Substitutions in a nanobody against a TNT domain-containing protein

The target is a TNT domain-containing protein from Streptomycetaceae, and the sequence used may be a single domain of it.

Target sequence: MAETVAGRAARTLRSGQLVDLFGSGRGNFLAPAGTPYAKRAIPPSNLEAHDAAYPVSYHLHRVITPFTVEAGPIRPWFGQPGLGLQYMTSTRIPDLVASKLLQTLN

Starting nanobody: QVQLQESGGGLVQAGGSLRLSCAASGSDVSDLMMGWYRQAPGKQREFVAISDTTRTFYAGSVKGRFTISRDNAKNTVYLQMNSLEPEDTAVYYCNVVSSTSLYWGQGTQVTVSA

Structure prediction before any mutation:
Amino acid sequence: MAETVAGRAARTLRSGQLVDLFGSGRGNFLAPAGTPYAKRAIPPSNLEAHDAAYPVSYHLHRVITPFTVEAGPIRPWFGQPGLGLQYMTSTRIPDLVASKLLQTLN
Amino acid sequence: QVQLQESGGGLVQAGGSLRLSCAASGSDVSDLMMGWYRQAPGKQREFVAISDTTRTFYAGSVKGRFTISRDNAKNTVYLQMNSLEPEDTAVYYCNVVSSTSLYWGQGTQVTVSA
Repeated sequence: MAETVAGRAARTLRSGQLVDLFGSGRGNFLAPAGTPYAKRAIPPSNLEAHDAAYPVSYHLHRVITPFTVEAGPIRPWFGQPGLGLQYMTSTRIPDLVASKLLQTLN
Repeated sequence: QVQLQESGGGLVQAGGSLRLSCAASGSDVSDLMMGWYRQAPGKQREFVAISDTTRTFYAGSVKGRFTISRDNAKNTVYLQMNSLEPEDTAVYYCNVVSSTSLYWGQGTQVTVSA
């Protein structure tokens, strides 16, 4: 059964799959690990610390238990091409780690 | 299959410089995200620097002092560390990341004396 990727679509992340993000680590967006920065179309403001307790960094995770995300291409903006694959989670990343759906690797 | 070997660590006085190297073998890594991390005794491993194919990113504590670079012809990534401080003392690890694979080196010790 194939899911269309041409827009936003439900996608199950599989156990062992690697995902990452740049930011505080407390949001609900991930990408396939290693996606080049330019394909992520991240606002420059997201790369500056907003909270000393949660400084902007690189966060790498492994999927422990499969779970569903909304997947789709990232639109061009902020002077960057985008077009990388983005995963939007239903709960925040710290909750996914606490629930043992994700394991932090760095 | 990728194997990573770090080198260039050592003992240096505060204010000094070191250049770390991480040579990859087994496969070409020029299209992959590579990074440097460090772990001091009793602390969690922390991000230092990342290079993807177009950009570099640094932890706030090292920005302006450390520079990551690549030599794709040698399948190698470097970390130039300037203005070293005792707080930079740690084992430094490089890695290579893709959506399916994560490879770590064995690490190289950097010790910065006051």

The site spans target strand residues L18, D20, F22, S57, Y58 and L60, helix residues Y37, A38, R40 and L47, and loop residues A33 to P36, V56, L105 and N106. Numbering runs sequentially along each chain and follows no antibody scheme. Every substitution is in the binder, and each trial is compared with the running best, initially the starting nanobody. All structures and binding outcomes here are computed estimates, and none has been measured.

Problem 1. What does F57L in CDR2 do?

Solution. It is predicted to be tolerated, with about the same affinity. Like phenylalanine, leucine packs against target F22 and L47, and it also reaches V56. Either hydrophobic side chain appears to serve here. The running best keeps F57.

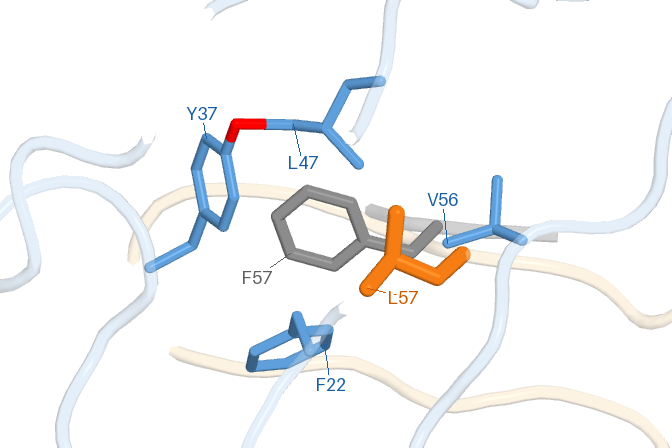
F57L near target F22, Y37, L47 and V56, with the old side chain gray, the new one orange and target residues blue. The close-ups each come from a single predicted structure, whose polar contacts are dashed; the text follows the consensus of the predictions, so the two can differ.

Problem 2. How does I50T in CDR2 fare?

Solution. Predicted affinity is lower. Binder I50 rests against target Y58, whereas the threonine variant has no reliable pose. A smaller, more polar side chain probably covers that ring less well. I50 stays.

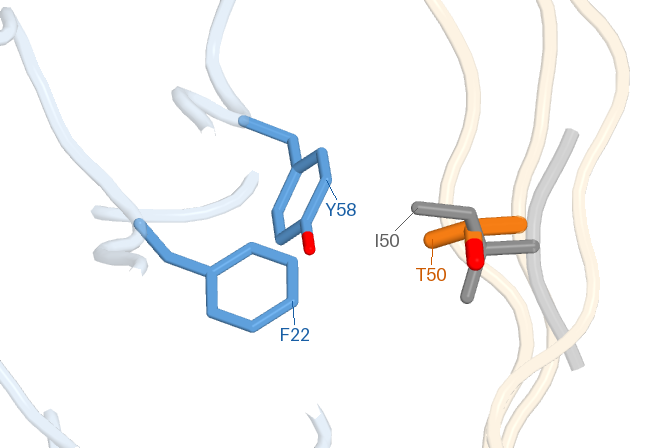
I50T beside target F22 and Y58.

Problem 3. What follows from S98Y, T100S and L102T together in CDR3?

Solution. The set is predicted to be severely damaging and is dropped. Binder S98 and T100 only graze the target, while L102 lies against target L60 and L105. Shrinking that leucine may weaken a hydrophobic contact, but the variant cannot be placed with confidence and no substitution is isolated.

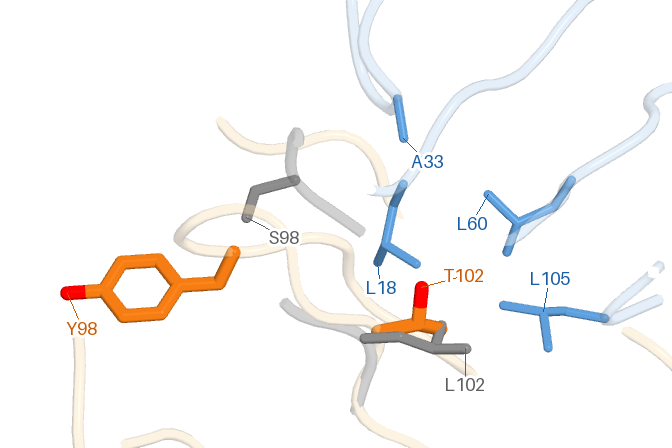
L102T and S98Y overlaid on the earlier pose, with target L18, A33, L60 and L105.

Problem 4. What happens with R55Y in CDR2 plus S98N and S99R in CDR3?

Solution. Predicted affinity is higher, and all three enter the running best. Tyrosine takes over arginine's packing against target Y37, perhaps benefiting from contact between rings. Binder N98 remains marginal, while R99 keeps target P32 but gives up serine's backbone hydrogen bonds to target L18 and A33. Elsewhere, the binder's own framework Y37 gains a hydrogen bond to target N106, and binder D52 leaves target P36. The credit cannot be divided among the three.

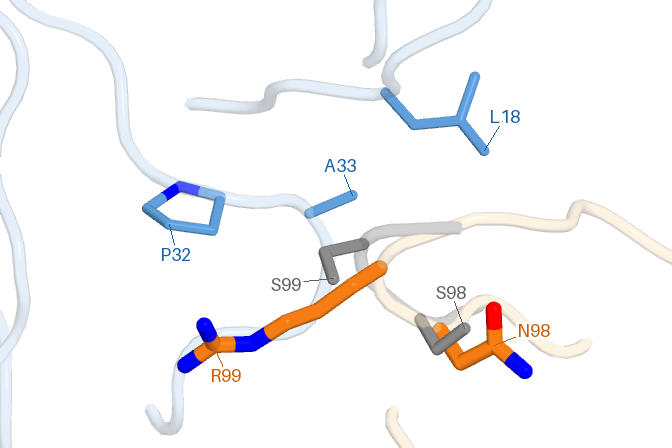
S99R and S98N near target L18, P32 and A33.

Problem 5. How does Y55D alone compare?

Solution. Predicted affinity is much lower, so Y55 stays. Aspartate still touches target Y37, and binder D52 regains target P36, so the contacts do not explain the fall. A short, charged side chain plausibly makes a poor partner for the aromatic ring.

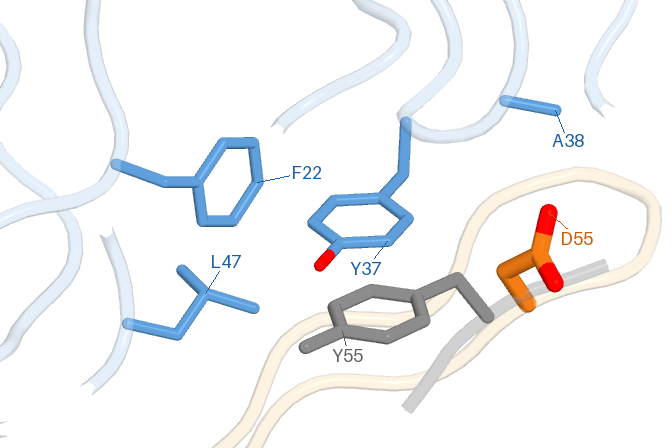
Y55D with target F22, Y37, A38 and L47.

Problem 6. What comes of I50F, T54L and Y55N, all in CDR2?

Solution. Together they are predicted to be very damaging and are not kept. In the running best, I50 meets target F22 and Y58, T54 brushes target A38, and Y55 lies on target Y37. With no dependable pose for the variant, crowding at 50 and lost ring contact at 55 are only possibilities.

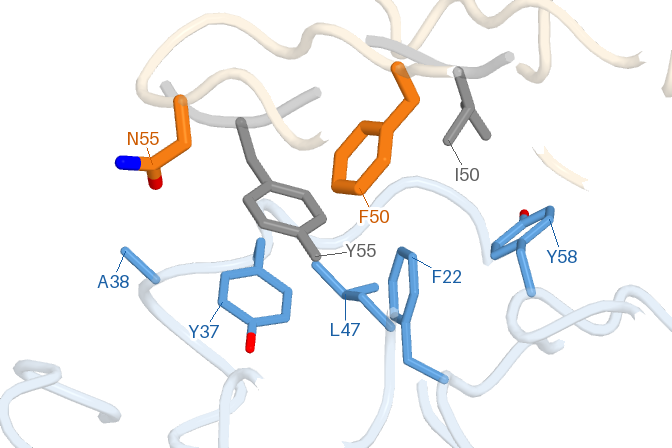
I50F and Y55N among target F22, Y37, A38, L47 and Y58.

Problem 7. What is the effect of M33F in CDR1?

Solution. It is predicted to be advantageous and joins the running best. Methionine contacts target F22, G34 and Y58. Phenylalanine retains these and adds target T35 and R40, suggesting that a broad, rigid ring fills the space beside the target loop more fully.

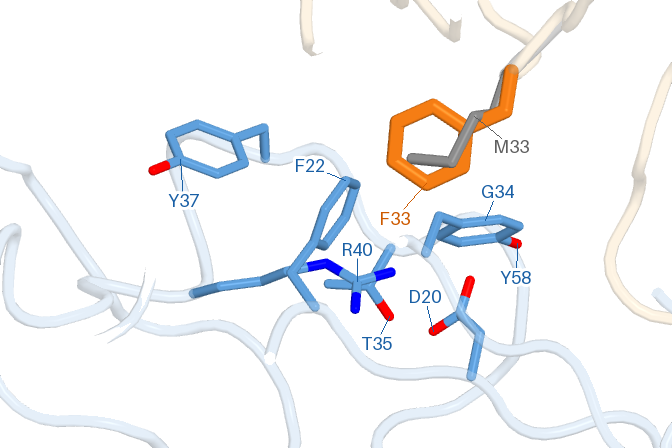
M33F among target D20, F22, G34, T35, Y37, R40 and Y58.

Problem 8. How do V29I in CDR1, Y55G in CDR2 and T100S in CDR3 fare together?

Solution. Predicted affinity falls sharply, and the running best stands. Binder V29 has no consistent target contact and T100 only skims target L18, while glycine removes the side chain that covers target Y37. That makes Y55G a likely contributor, though it is not isolated and the new pose is uncertain.

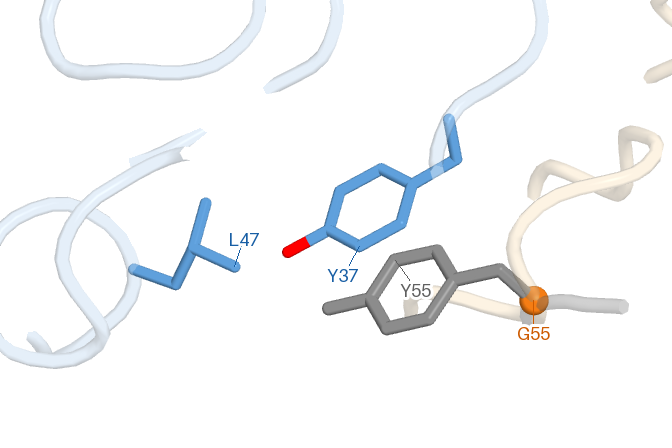
Y55G overlaid on the earlier pose, with target Y37 and L47.

Problem 9. What does F33I do?

Solution. It is predicted to be damaging, so F33 stays. Isoleucine holds target G34 and Y58 but loses F22, T35 and R40. Binder Y55 picks up target L47, while binder F47 leaves target Y58 and binder F57 leaves target F22. Hydrophobicity alone seems insufficient at 33, where reach and shape also appear to matter.

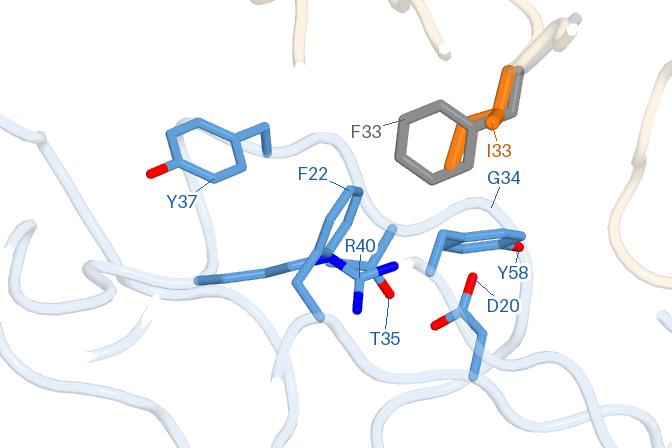
F33I among target D20, F22, G34, T35, Y37, R40 and Y58.

Problem 10. What results from N98D, R99G and L102S in CDR3?

Solution. Predicted affinity is far lower, and the set is discarded. Binder N98 and R99 make only glancing contacts, while L102 packs against target L60 and L105. Serine would cover those leucines poorly and glycine might loosen the loop, but no trustworthy pose emerges and the causes cannot be separated.

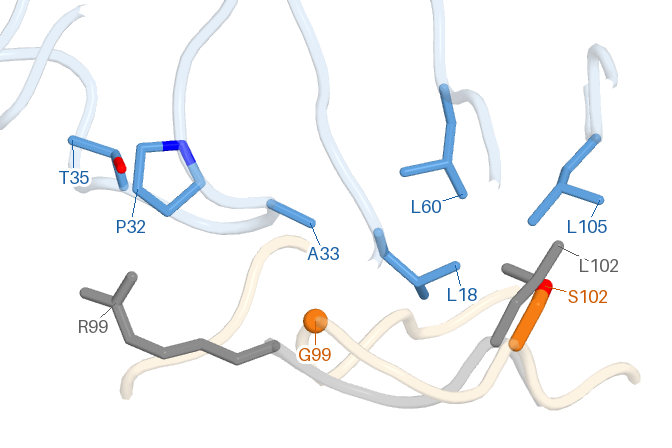
L102S and R99G overlaid on the earlier pose, with target L18, P32, A33, T35, L60 and L105.

Problem 11. What about I50F by itself?

Solution. It is predicted to be strongly damaging, and I50 remains. Isoleucine sits against target F22 and Y58, but the phenylalanine variant finds no convincing pose. Together with I50T, this suggests a snug space suited to a medium-sized hydrophobic residue. I50F alone could also account for trial 6.

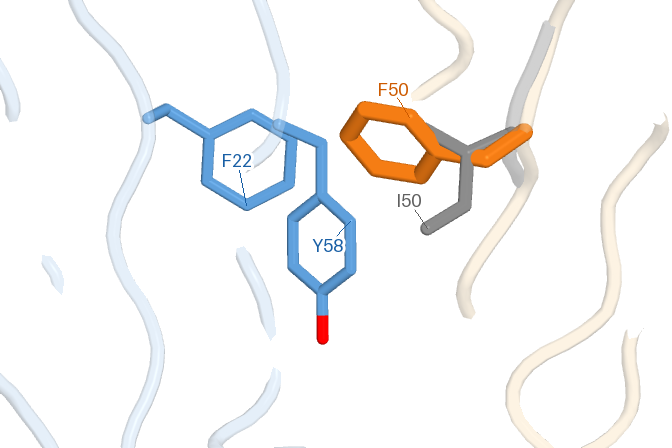
I50F overlaid on the earlier pose, with target F22 and Y58.

Problem 12. How does S101I in CDR3 compare?

Solution. Predicted affinity is much lower, so S101 stays. Serine hardly meets target L18, and the variant's placement is unreliable, so contacts offer no explanation. A bulky, branched residue may disturb the shape of CDR3.

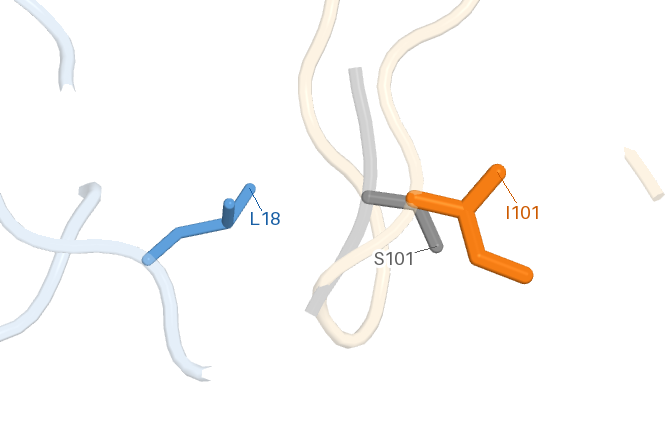
S101I overlaid on the earlier pose, with target L18.

Problem 13. What happens when D52L and Y55V in CDR2 accompany S101V in CDR3?

Solution. The combination is predicted to be highly damaging and is set aside. Binder D52 hydrogen-bonds to the backbone of target Y37. Leucine packs against target F22 and Y37 but cannot make that bond. Binder V55 still touches target Y37, and V101 stays peripheral. Binder F33, F47 and I50 lose target T35, Y58 and F22, respectively. The missing hydrogen bond may matter, but it is not tested alone.

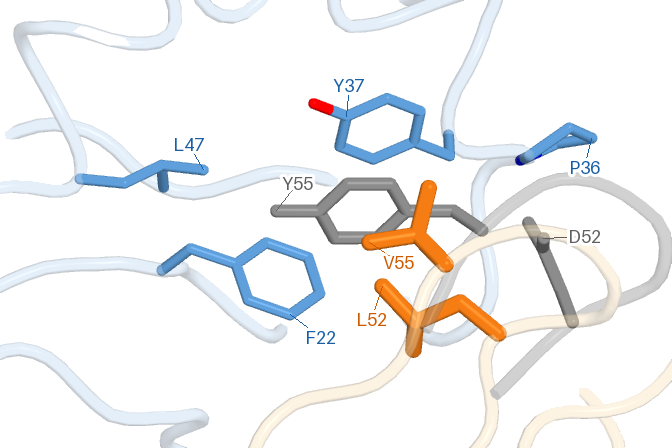
D52L and Y55V near target F22, P36, Y37 and L47.

Problem 14. What does F57L do in the current running best?

Solution. Predicted affinity is higher, and L57 is carried forward. Leucine keeps target F22, V56 and S57 while releasing L47. Binder F33 gains target P36 and Y37, and binder Y55 gains target F22, although binder F47 leaves target Y58 and I50 leaves target F22. The smaller residue may let F33 and Y55 settle more closely. Both are absent in trial 1, which could explain why the same substitution is neutral there.

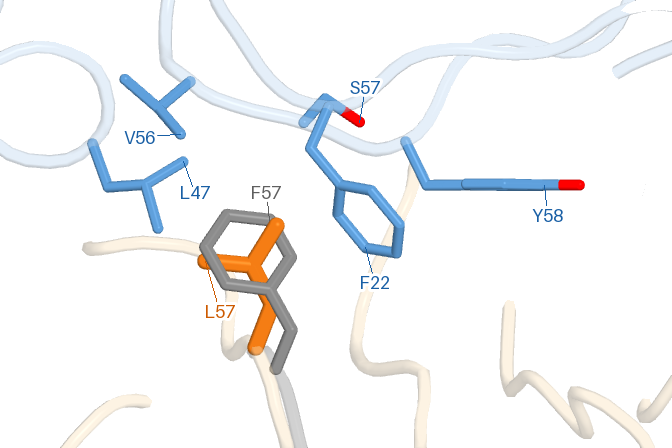
F57L with target F22, L47, V56, S57 and Y58.

Problem 15. How does Y55M fare?

Solution. It is predicted to be tolerated, with little change in affinity, and the running best keeps Y55. Methionine preserves contact with target F22 and Y37 but not L47, and binder F33 loses target T35 and Y37. A ring therefore seems optional at 55 if the side chain offers enough nonpolar surface.

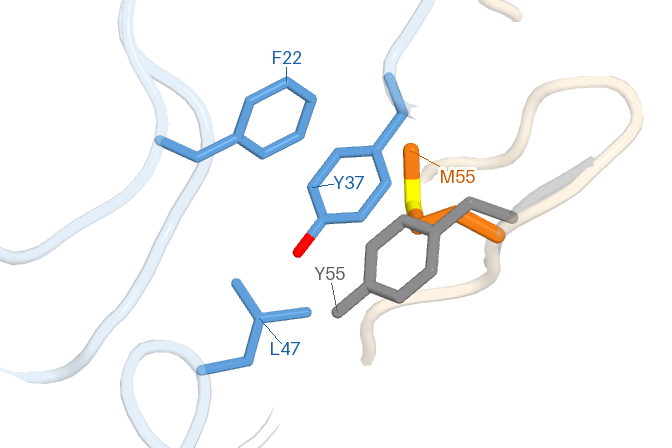
Y55M beside target F22, Y37 and L47.

Problem 16. What follows from Y55G and L57F in CDR2 with S101T in CDR3?

Solution. Predicted affinity drops steeply, and none is retained. Glycine loses target F22 and L47 and scarcely reaches Y37. Binder F57 spreads onto target Y37 and L47, while T101 still only grazes target L18. Binder F47, I50 and T54 gain target Y58, F22 and A38, respectively, but F33 loses target P36 and Y37. The new contacts apparently fail to compensate, though each substitution's share is unknown.

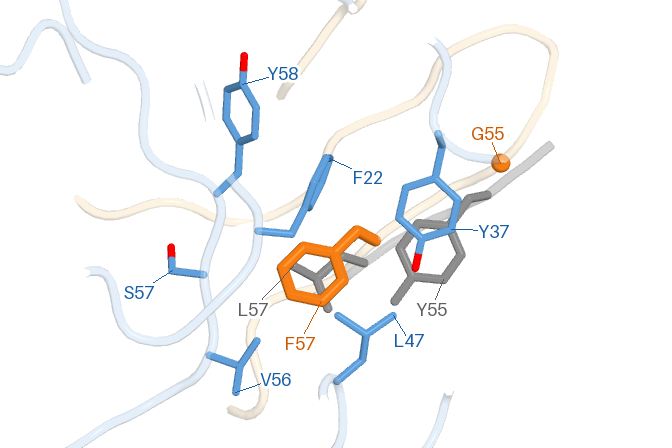
L57F and Y55G among target F22, Y37, L47, V56, S57 and Y58.

Problem 17. What comes of F33L in CDR1 with R99I and S101E in CDR3?

Solution. They are predicted to be severely damaging, leaving the running best unchanged. Binder F33 spans target F22, G34 to Y37, and R40, whereas leucine meets only G34 and Y58. Binder I99 gains packing with target P32 and a backbone hydrogen bond to target A33, which binder V97 also now touches. E101 stays at the margin by target L18. The reduced coverage at 33 echoes F33I, but the other substitutions may contribute.

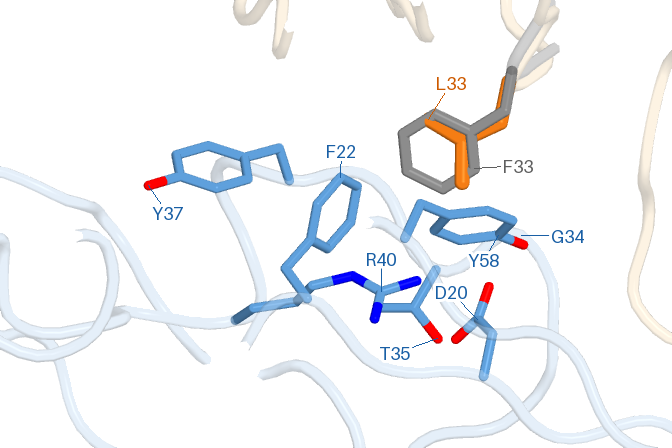
F33L among target D20, F22, G34, T35, Y37, R40 and Y58.

Problem 18. How do L57N in CDR2 and N98W and T100R in CDR3 compare?

Solution. Predicted affinity is far lower, and the set is rejected. Asparagine puts a polar amide where leucine meets target F22, V56 and S57, while large side chains replace two that lightly touch target L18. Either change could be disruptive, and the pose is too uncertain to say which.

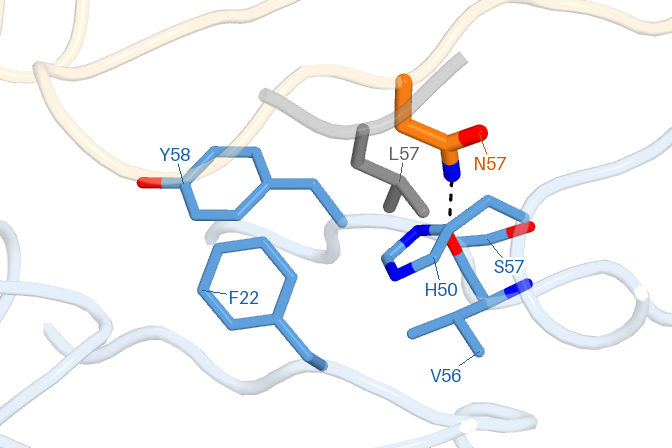
L57N near target F22, H50, V56, S57 and Y58.

Problem 19. What is the effect of L102Y in CDR3?

Solution. It is predicted to be very damaging, so L102 stays. Leucine nestles against target L60 and L105, while the tyrosine variant has no well-defined pose. The longer ring and its hydroxyl may fit this aliphatic patch poorly.

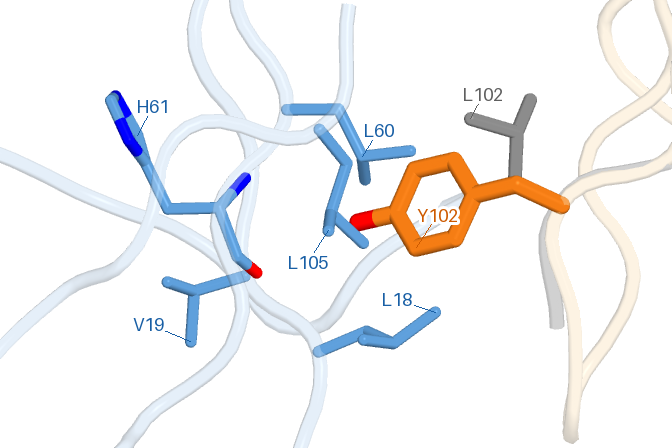
L102Y overlaid on the earlier pose, with target L18, V19, L60, H61 and L105.

The best design overall comes from trial 14 and carries M33F, R55Y, F57L, S98N and S99R. Its modelled interface is confident, and its predicted affinity is much higher than the starting nanobody's.

Final nanobody: QVQLQESGGGLVQAGGSLRLSCAASGSDVSDLFMGWYRQAPGKQREFVAISDTTYTLYAGSVKGRFTISRDNAKNTVYLQMNSLEPEDTAVYYCNVVNRTSLYWGQGTQVTVSA

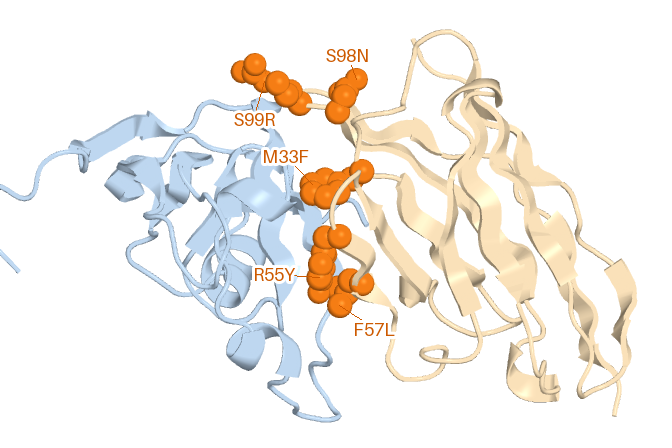
The final complex, with the target pale blue, the binder pale orange and side chains that differ from the start as orange spheres.

For this target, the predictions favor hydrophobic side chains of well-matched size around target F22, Y37 and Y58. On the binder, that means phenylalanine at 33 along the target's G34 to R40 stretch, tyrosine or methionine at 55 over target F22 and Y37, and isoleucine at 50 against target Y58. With F33 and Y55 present, leucine is preferred to phenylalanine at 57. At a second patch, binder L102 covers target L60 and L105, with binder V97 also on L60. The modelled complex retains hydrogen bonds from binder D52 to the backbone of target Y37 and from binder Y37 to target N106, though neither is tested alone.

The predictions argue against isoleucine at 33, threonine or phenylalanine at 50, aspartate at 55 and tyrosine at 102. Less directly, they discourage small or polar residues at 55, 57 and 102. They also favor keeping serine at 101, since every variant that replaces it has much lower predicted affinity despite how little it touches the target.